Client: My target is the ABC transporter ATP-binding protein YknY: MSLIRLKNINKTFGEGIAEVKALKGIDLEIEAGAFTAVSGPSGSGKSTLLNIIGLLDDASSGEYYFDGVKINNNDEAHINHLRAFDLGFIFQDFNLLPVLTALENVEMSALASIPNAKERKAQAQYFLKQVGLKDKMNAFPNQLSGGQQQRVSVARSLMGESKLILADEPTANLDSENTFVLIDLMKKLNQDLGTTFLFSTHDERLLNKVNNTINLLDGELV

The starting design is an 83-residue minibinder: MIKEYFEIYDKLVKLKKERAEKLENGDDDNLDEITEEIERLVDELFDLHLKIAKSKKLNRSTPYIFLRNPAAFVDYLKEEMNQ

Backbone model:
Amino acid sequence: MSLIRLKNINKTFGEGIAEVKALKGIDLEIEAGAFTAVSGPSGSGKSTLLNIIGLLDDASSGEYYFDGVKINNNDEAHINHLRAFDLGFIFQDFNLLPVLTALENVEMSALASIPNAKERKAQAQYFLKQVGLKDKMNAFPNQLSGGQQQRVSVARSLMGESKLILADEPTANLDSENTFVLIDLMKKLNQDLGTTFLFSTHDERLLNKVNNTINLLDGELV
Amino acid sequence: MIKEYFEIYDKLVKLKKERAEKLENGDDDNLDEITEEIERLVDELFDLHLKIAKSKKLNRSTPYIFLRNPAAFVDYLKEEMNQ
Repeated sequence: MSLIRLKNINKTFGEGIAEVKALKGIDLEIEAGAFTAVSGPSGSGKSTLLNIIGLLDDASSGEYYFDGVKINNNDEAHINHLRAFDLGFIFQDFNLLPVLTALENVEMSALASIPNAKERKAQAQYFLKQVGLKDKMNAFPNQLSGGQQQRVSVARSLMGESKLILADEPTANLDSENTFVLIDLMKKLNQDLGTTFLFSTHDERLLNKVNNTINLLDGELV
Repeated sequence: MIKEYFEIYDKLVKLKKERAEKLENGDDDNLDEITEEIERLVDELFDLHLKIAKSKKLNRSTPYIFLRNPAAFVDYLKEEMNQ
């Protein structure tokens, strides 16, 4: 069953002769439970595509269906619900708050979706255990390796039991050993929880582990 | 509210550093009191974070994504304070 369906998605930036067509008639389906990457050179539209799917930006035209429901850009309640409950994000930079422990960083992502503090903390502990950080929950970001910080980011992205994890170059700042650890961990979470992962990546180590690769060139699927 | 948020943030930086130094040195003096204050301030920071995020007239691309990416929200708030 399709989790993401795009029909003739276009994205244009600017006006007149300064206009840039970042996405050109994108038709795409991504199944629930997919472990899929978007690949392509710089300027191909990868980040634009992920931003539209992640509701960080609006398409210029076309239709977007999330979990069978058409996205209406004027339905703020629906969009805010998706961002709070269904969409998780992993960024190239770990974006952890230095003042907070690993556990507190994970909790903070679910303040809206899990208002009950006891329940929120319990889920944060659960996901930190799932990413192999049972003994690091009270560590601050500066006490964690880059690989460990990115694993905190994975746990953070899963809070509220997100249906879709969007990961923008998640391995770019990691050495090879930590890259393989992260990839294997995300694949295990995909298999065990059925969570859908969509990556923007050029890292061959990740591309070799995904079930499908979506190739993008000059705003078009190829 | 943003000024109060960063006053709590700065207090937490100081107290968490002090607690870490005490633990490293085996110094138990006032450790429980510092820990309780940290826990109270974290709860207060969480409460303000959520209130500020909900109170902002943000475009649809920003309101709840900031809850999912707290570091980006802090950067946004720093820019708001400087304007």

How does it sit?

Consultant: Every structure and change in binding here is computed, not measured. The binder's K16, in helix 1, forms a salt bridge with target E104. From helix 2, F46, H49 and L50 cover a hydrophobic patch around target M108 and L111. Loop residue R60 pairs with target D58, helix 3 lies along target L56 and R83, and helix 4 meets target N95 and L97.

Client: Gain, loss or no change from Y to F at position 64 with L to M at 67?

Consultant: No predicted change. In helix 3, F64 keeps target N80 and R83 but loses A84, while position 67 only grazes the target either way. The tyrosine hydroxyl seems dispensable.

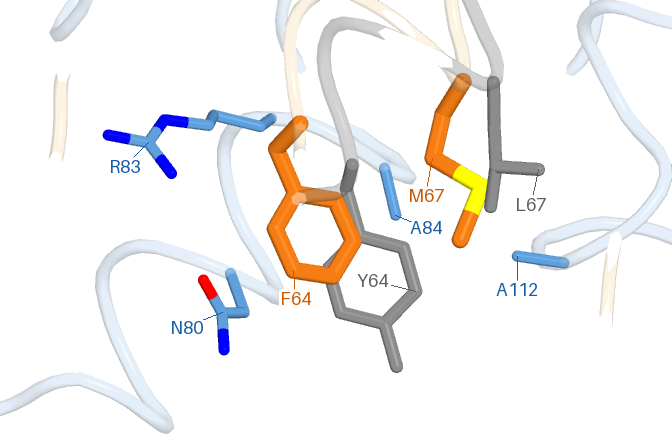
Y to F at 64 and L to M at 67 near target N80, R83 and A112, with old side chains gray, new ones orange and target residues blue. Here and below, any dashes link polar atoms that lie close in one sampled model; the discussion ignores those that don't recur across predictions.

Client: Claim: the variant with L to R at position 50 and the parent bind about equally. True or false?

Consultant: False; it is predicted to bind worse. Leucine touches target L111 and A112, arginine only L111. A charge probably suits this greasy spot poorly.

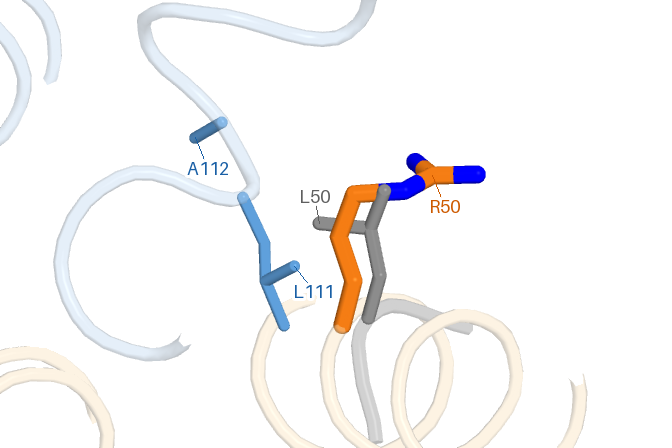
L to R at 50 beside target L111 and A112.

Client: Is the variant with R to F at position 60 going to bind worse?

Consultant: No, about equally in the model. The salt bridge to target D58 and hydrogen bonds to N73 and R83 go, but the ring rests against L55, D58, N73 and I79, which may compensate.

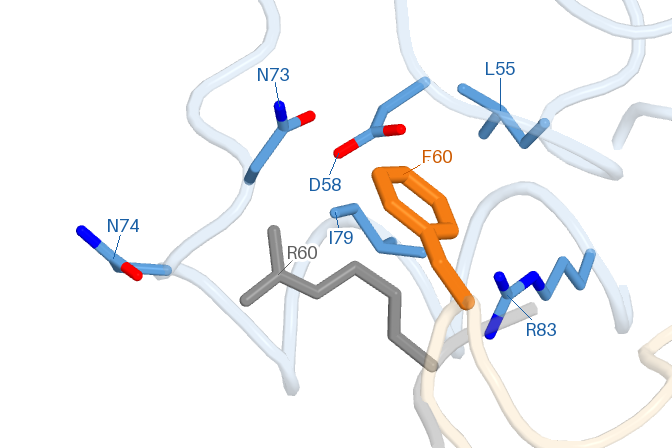
R to F at 60 among target L55, D58, N73 and I79.

Client: Tighter or looser binding after K to E at position 16 and R to L at 60?

Consultant: Looser, by prediction. E16 puts a negative charge near target E104, replacing a salt bridge, and L60 finds no lasting contact. Either could be responsible.

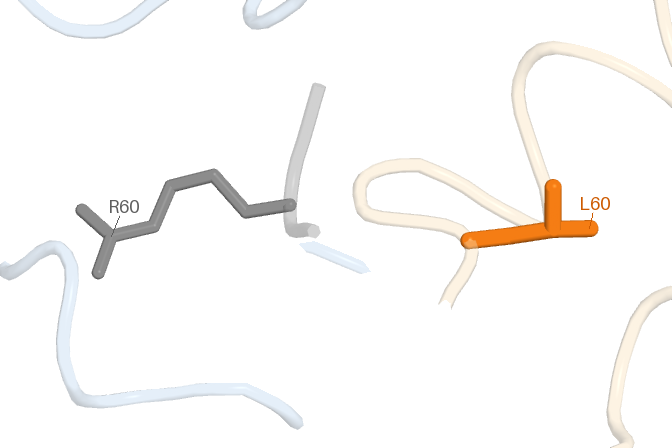
R to L at 60, the old binder laid onto the new pose, with no target residue close enough to draw.

Client: How does L to M at position 67, alone, stack up against the parent?

Consultant: Roughly level in predicted binding. Both side chains merely brush target S109 and A112, so little seems at stake.

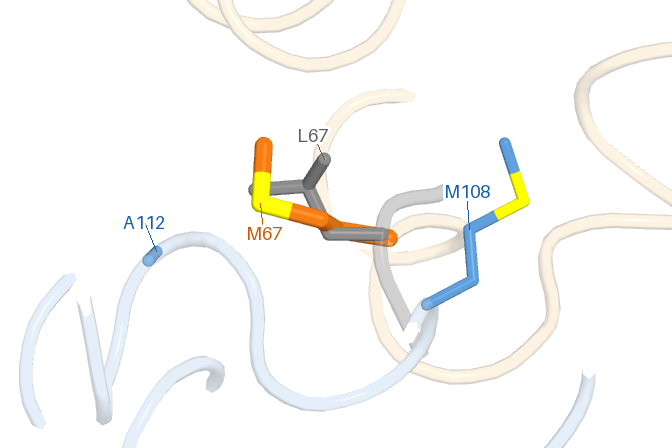
L to M at 67 near target M108 and A112.

Client: Should V to S at position 13 with F to P at 46 be considered a gain-of-binding variant?

Consultant: No, the computed loss is large. Position 13 only skims target V99 either way, whereas P46 keeps L111 but gives up E104, E107 and M108. Proline also disrupts helices, making it the likelier cause, though the mutations come together.

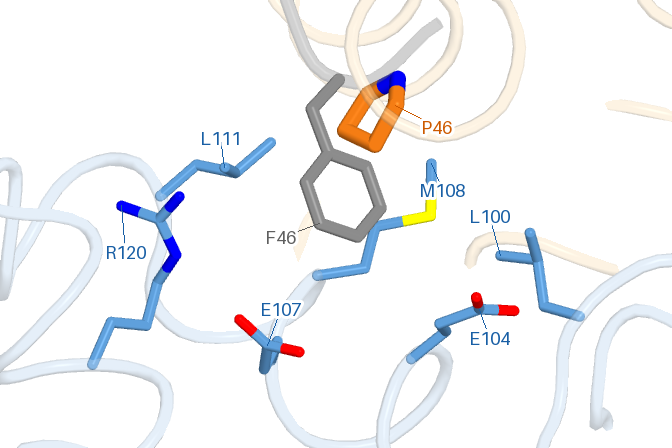
F to P at 46 facing target E104, E107, M108 and L111.

Client: Gain, loss or no change from Y to F at position 5 and F to W at 46?

Consultant: A large predicted loss, with no reliable placement on the target. The binder's Y5 has no stable target contact to lose, so I suspect tryptophan is too bulky for F46's site, but cannot separate the two.

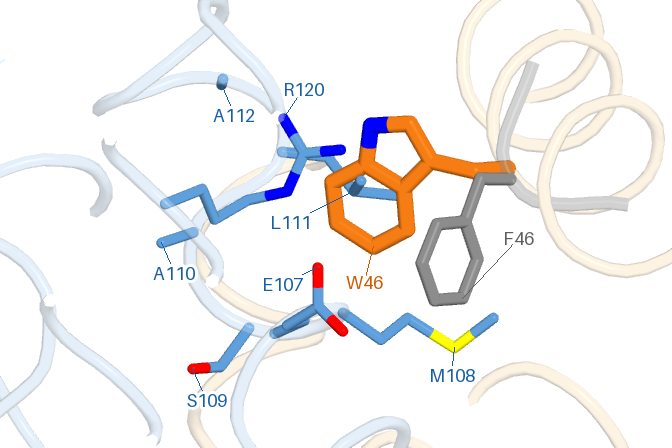
F to W at 46, the variant laid onto the earlier design's pose, near target E107, M108 and L111.

Client: Claim: the variant with L to Q at position 45 and P to M at 70 binds about as well as the parent. True or false?

Consultant: False; predicted binding is far worse, and the pose is uncertain. In the parent, L45 hardly reaches the target, while P70 sits against L97 and M108. Either mutation might disturb the binder's own shape.

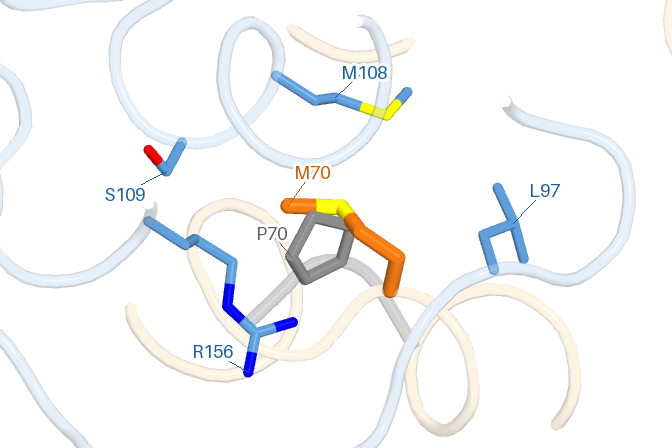
P to M at 70 near target L97 and M108.

Client: Is the variant with K to S at position 16 and R to T at 60 going to bind worse?

Consultant: Yes, it is predicted to. S16 only grazes target V99 and F140, T60 holds no consistent contact, and both salt bridges vanish. These side chains are probably too short.

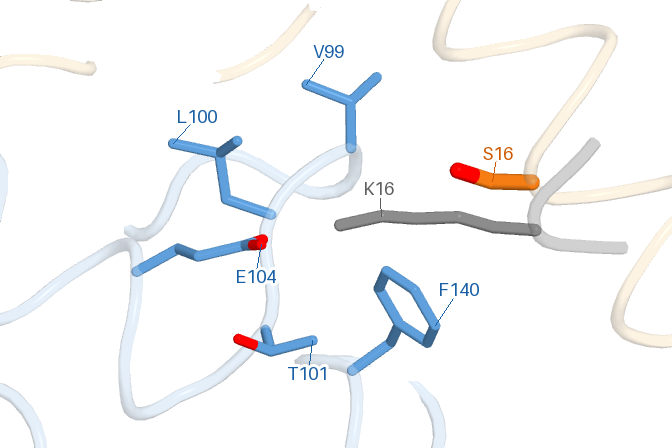
K to S at 16 near target V99, E104 and F140.

Client: Tighter or looser after K to R at position 16?

Consultant: Tighter in the model, so this becomes the parent. Arginine keeps lysine's contacts: the salt bridge to target E104, a hydrogen bond to V99's backbone and packing against F140. Its broader charged group may make them better, but the contacts alone don't explain the gain.

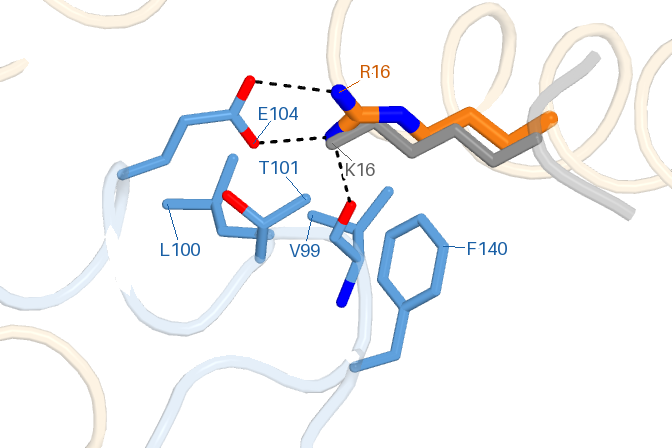
K to R at 16 beside target V99, E104 and F140.

Client: How does Y to F at position 64 stack up against this parent?

Consultant: Roughly level, as computed. F64 keeps target N80 and R83 and adds A84 and A112, to no evident benefit.

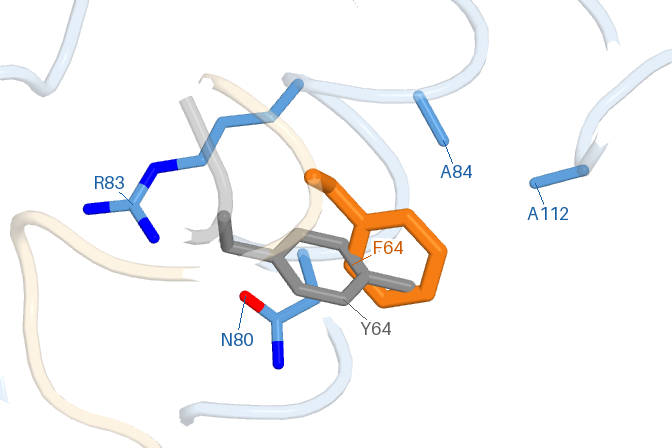
Y to F at 64 among target N80, R83, A84 and A112.

Client: Should P to F at position 70 be considered a gain-of-binding variant?

Consultant: No, it is predicted to lose binding. The ring adds target N105 and R156 to L97 and M108, but the binder's V74 comes off L97. Bulk at the start of helix 4 may displace the helix.

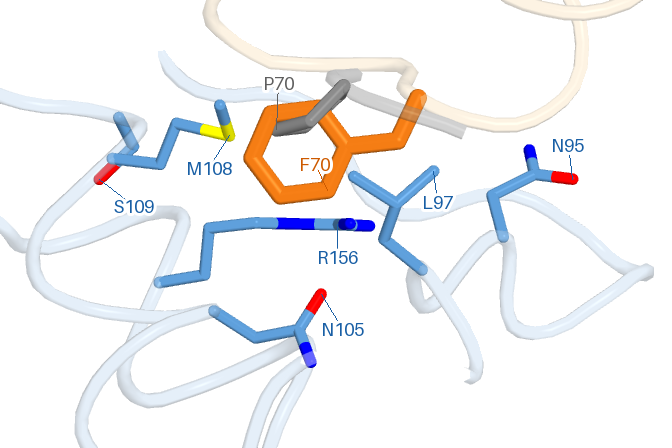
P to F at 70 among target L97, N105, M108 and R156.

Client: Gain, loss or no change from R to A at position 68 and N to Q at 69?

Consultant: A predicted gain, and both carry forward into the new parent. R68's hydrogen bonds, mostly to target backbone, disappear, while A68's backbone bonds to target R156. Q69 keeps target F91 and N95, and the binder's A71 gains a backbone hydrogen bond to N95. This stretch may settle in better, though neither mutation can be credited alone.

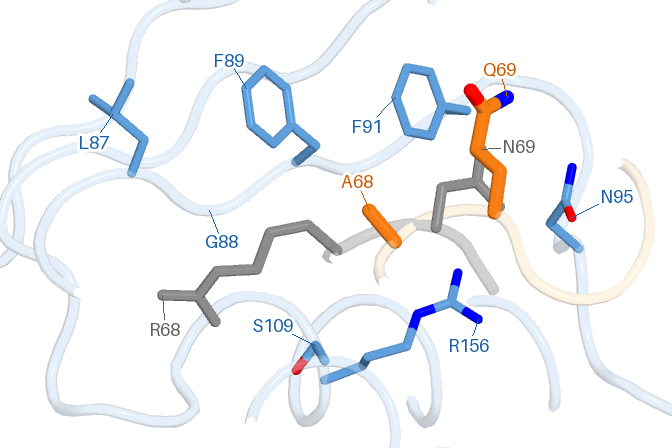
R to A at 68 and N to Q at 69 near target F89, F91, N95 and R156.

Client: Claim: the variant with Y to F at position 64 and A to K at 72 binds about as well as that parent. True or false?

Consultant: True, by prediction. F64 adds target A84 to R83, while K72 loses alanine's backbone hydrogen bond to target N95. Both changes may be minor, or they may cancel.

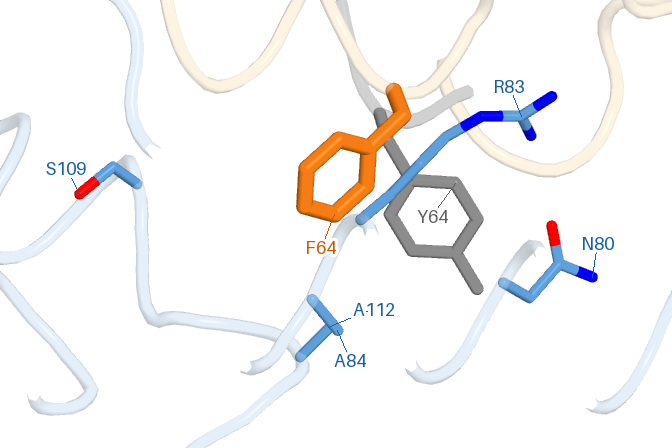
Y to F at 64 near target R83 and A84.

Client: Is the variant with S to R at position 61 going to bind worse?

Consultant: No, about equally in the model. R61 keeps serine's hydrogen bond and packing with target L56 and adds a backbone bond to R83, but the binder's Y64 leaves R83, perhaps an even trade.

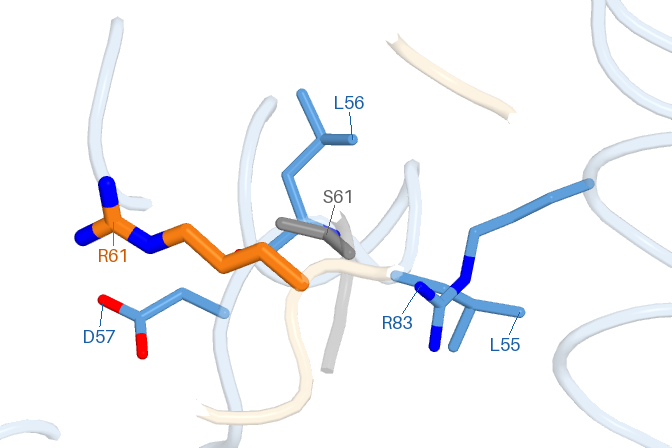
S to R at 61 beside target L56 and R83.

Client: Which design is best overall?

Consultant: The one with K to R at 16, R to A at 68 and N to Q at 69. It is predicted to bind far better than the start, with a confidently modelled interface: MIKEYFEIYDKLVKLRKERAEKLENGDDDNLDEITEEIERLVDELFDLHLKIAKSKKLNRSTPYIFLAQPAAFVDYLKEEMNQ

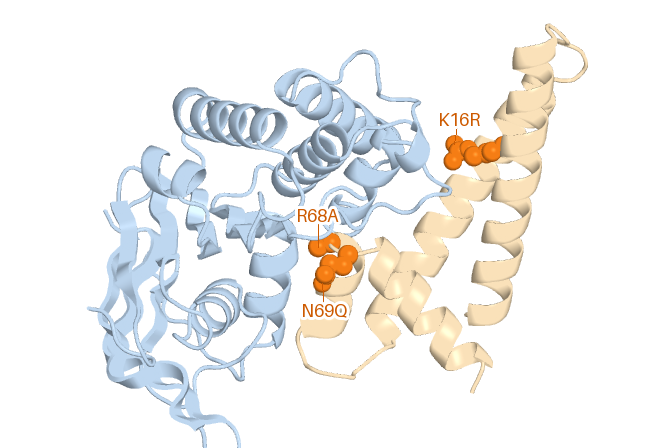
The final complex, target pale blue and binder pale orange, with side chains that differ from the start as orange spheres.

Client: So what does this target want?

Consultant: The predictions favor a long positive side chain at binder position 16, preferably arginine, facing target E104. They favor keeping F46 and L50 on the hydrophobic patch around target M108 and L111, compact P70 against M108, and A68 with Q69 near target R156 and N95. Position 60 accepts arginine or phenylalanine, and 61, 64 and 67 tolerate the swaps tried. Avoid arginine at 50 and phenylalanine at 70. On the weaker evidence of paired mutations, also avoid acidic or short residues at 16, leucine or threonine at 60, proline or tryptophan at 46, and methionine at 70.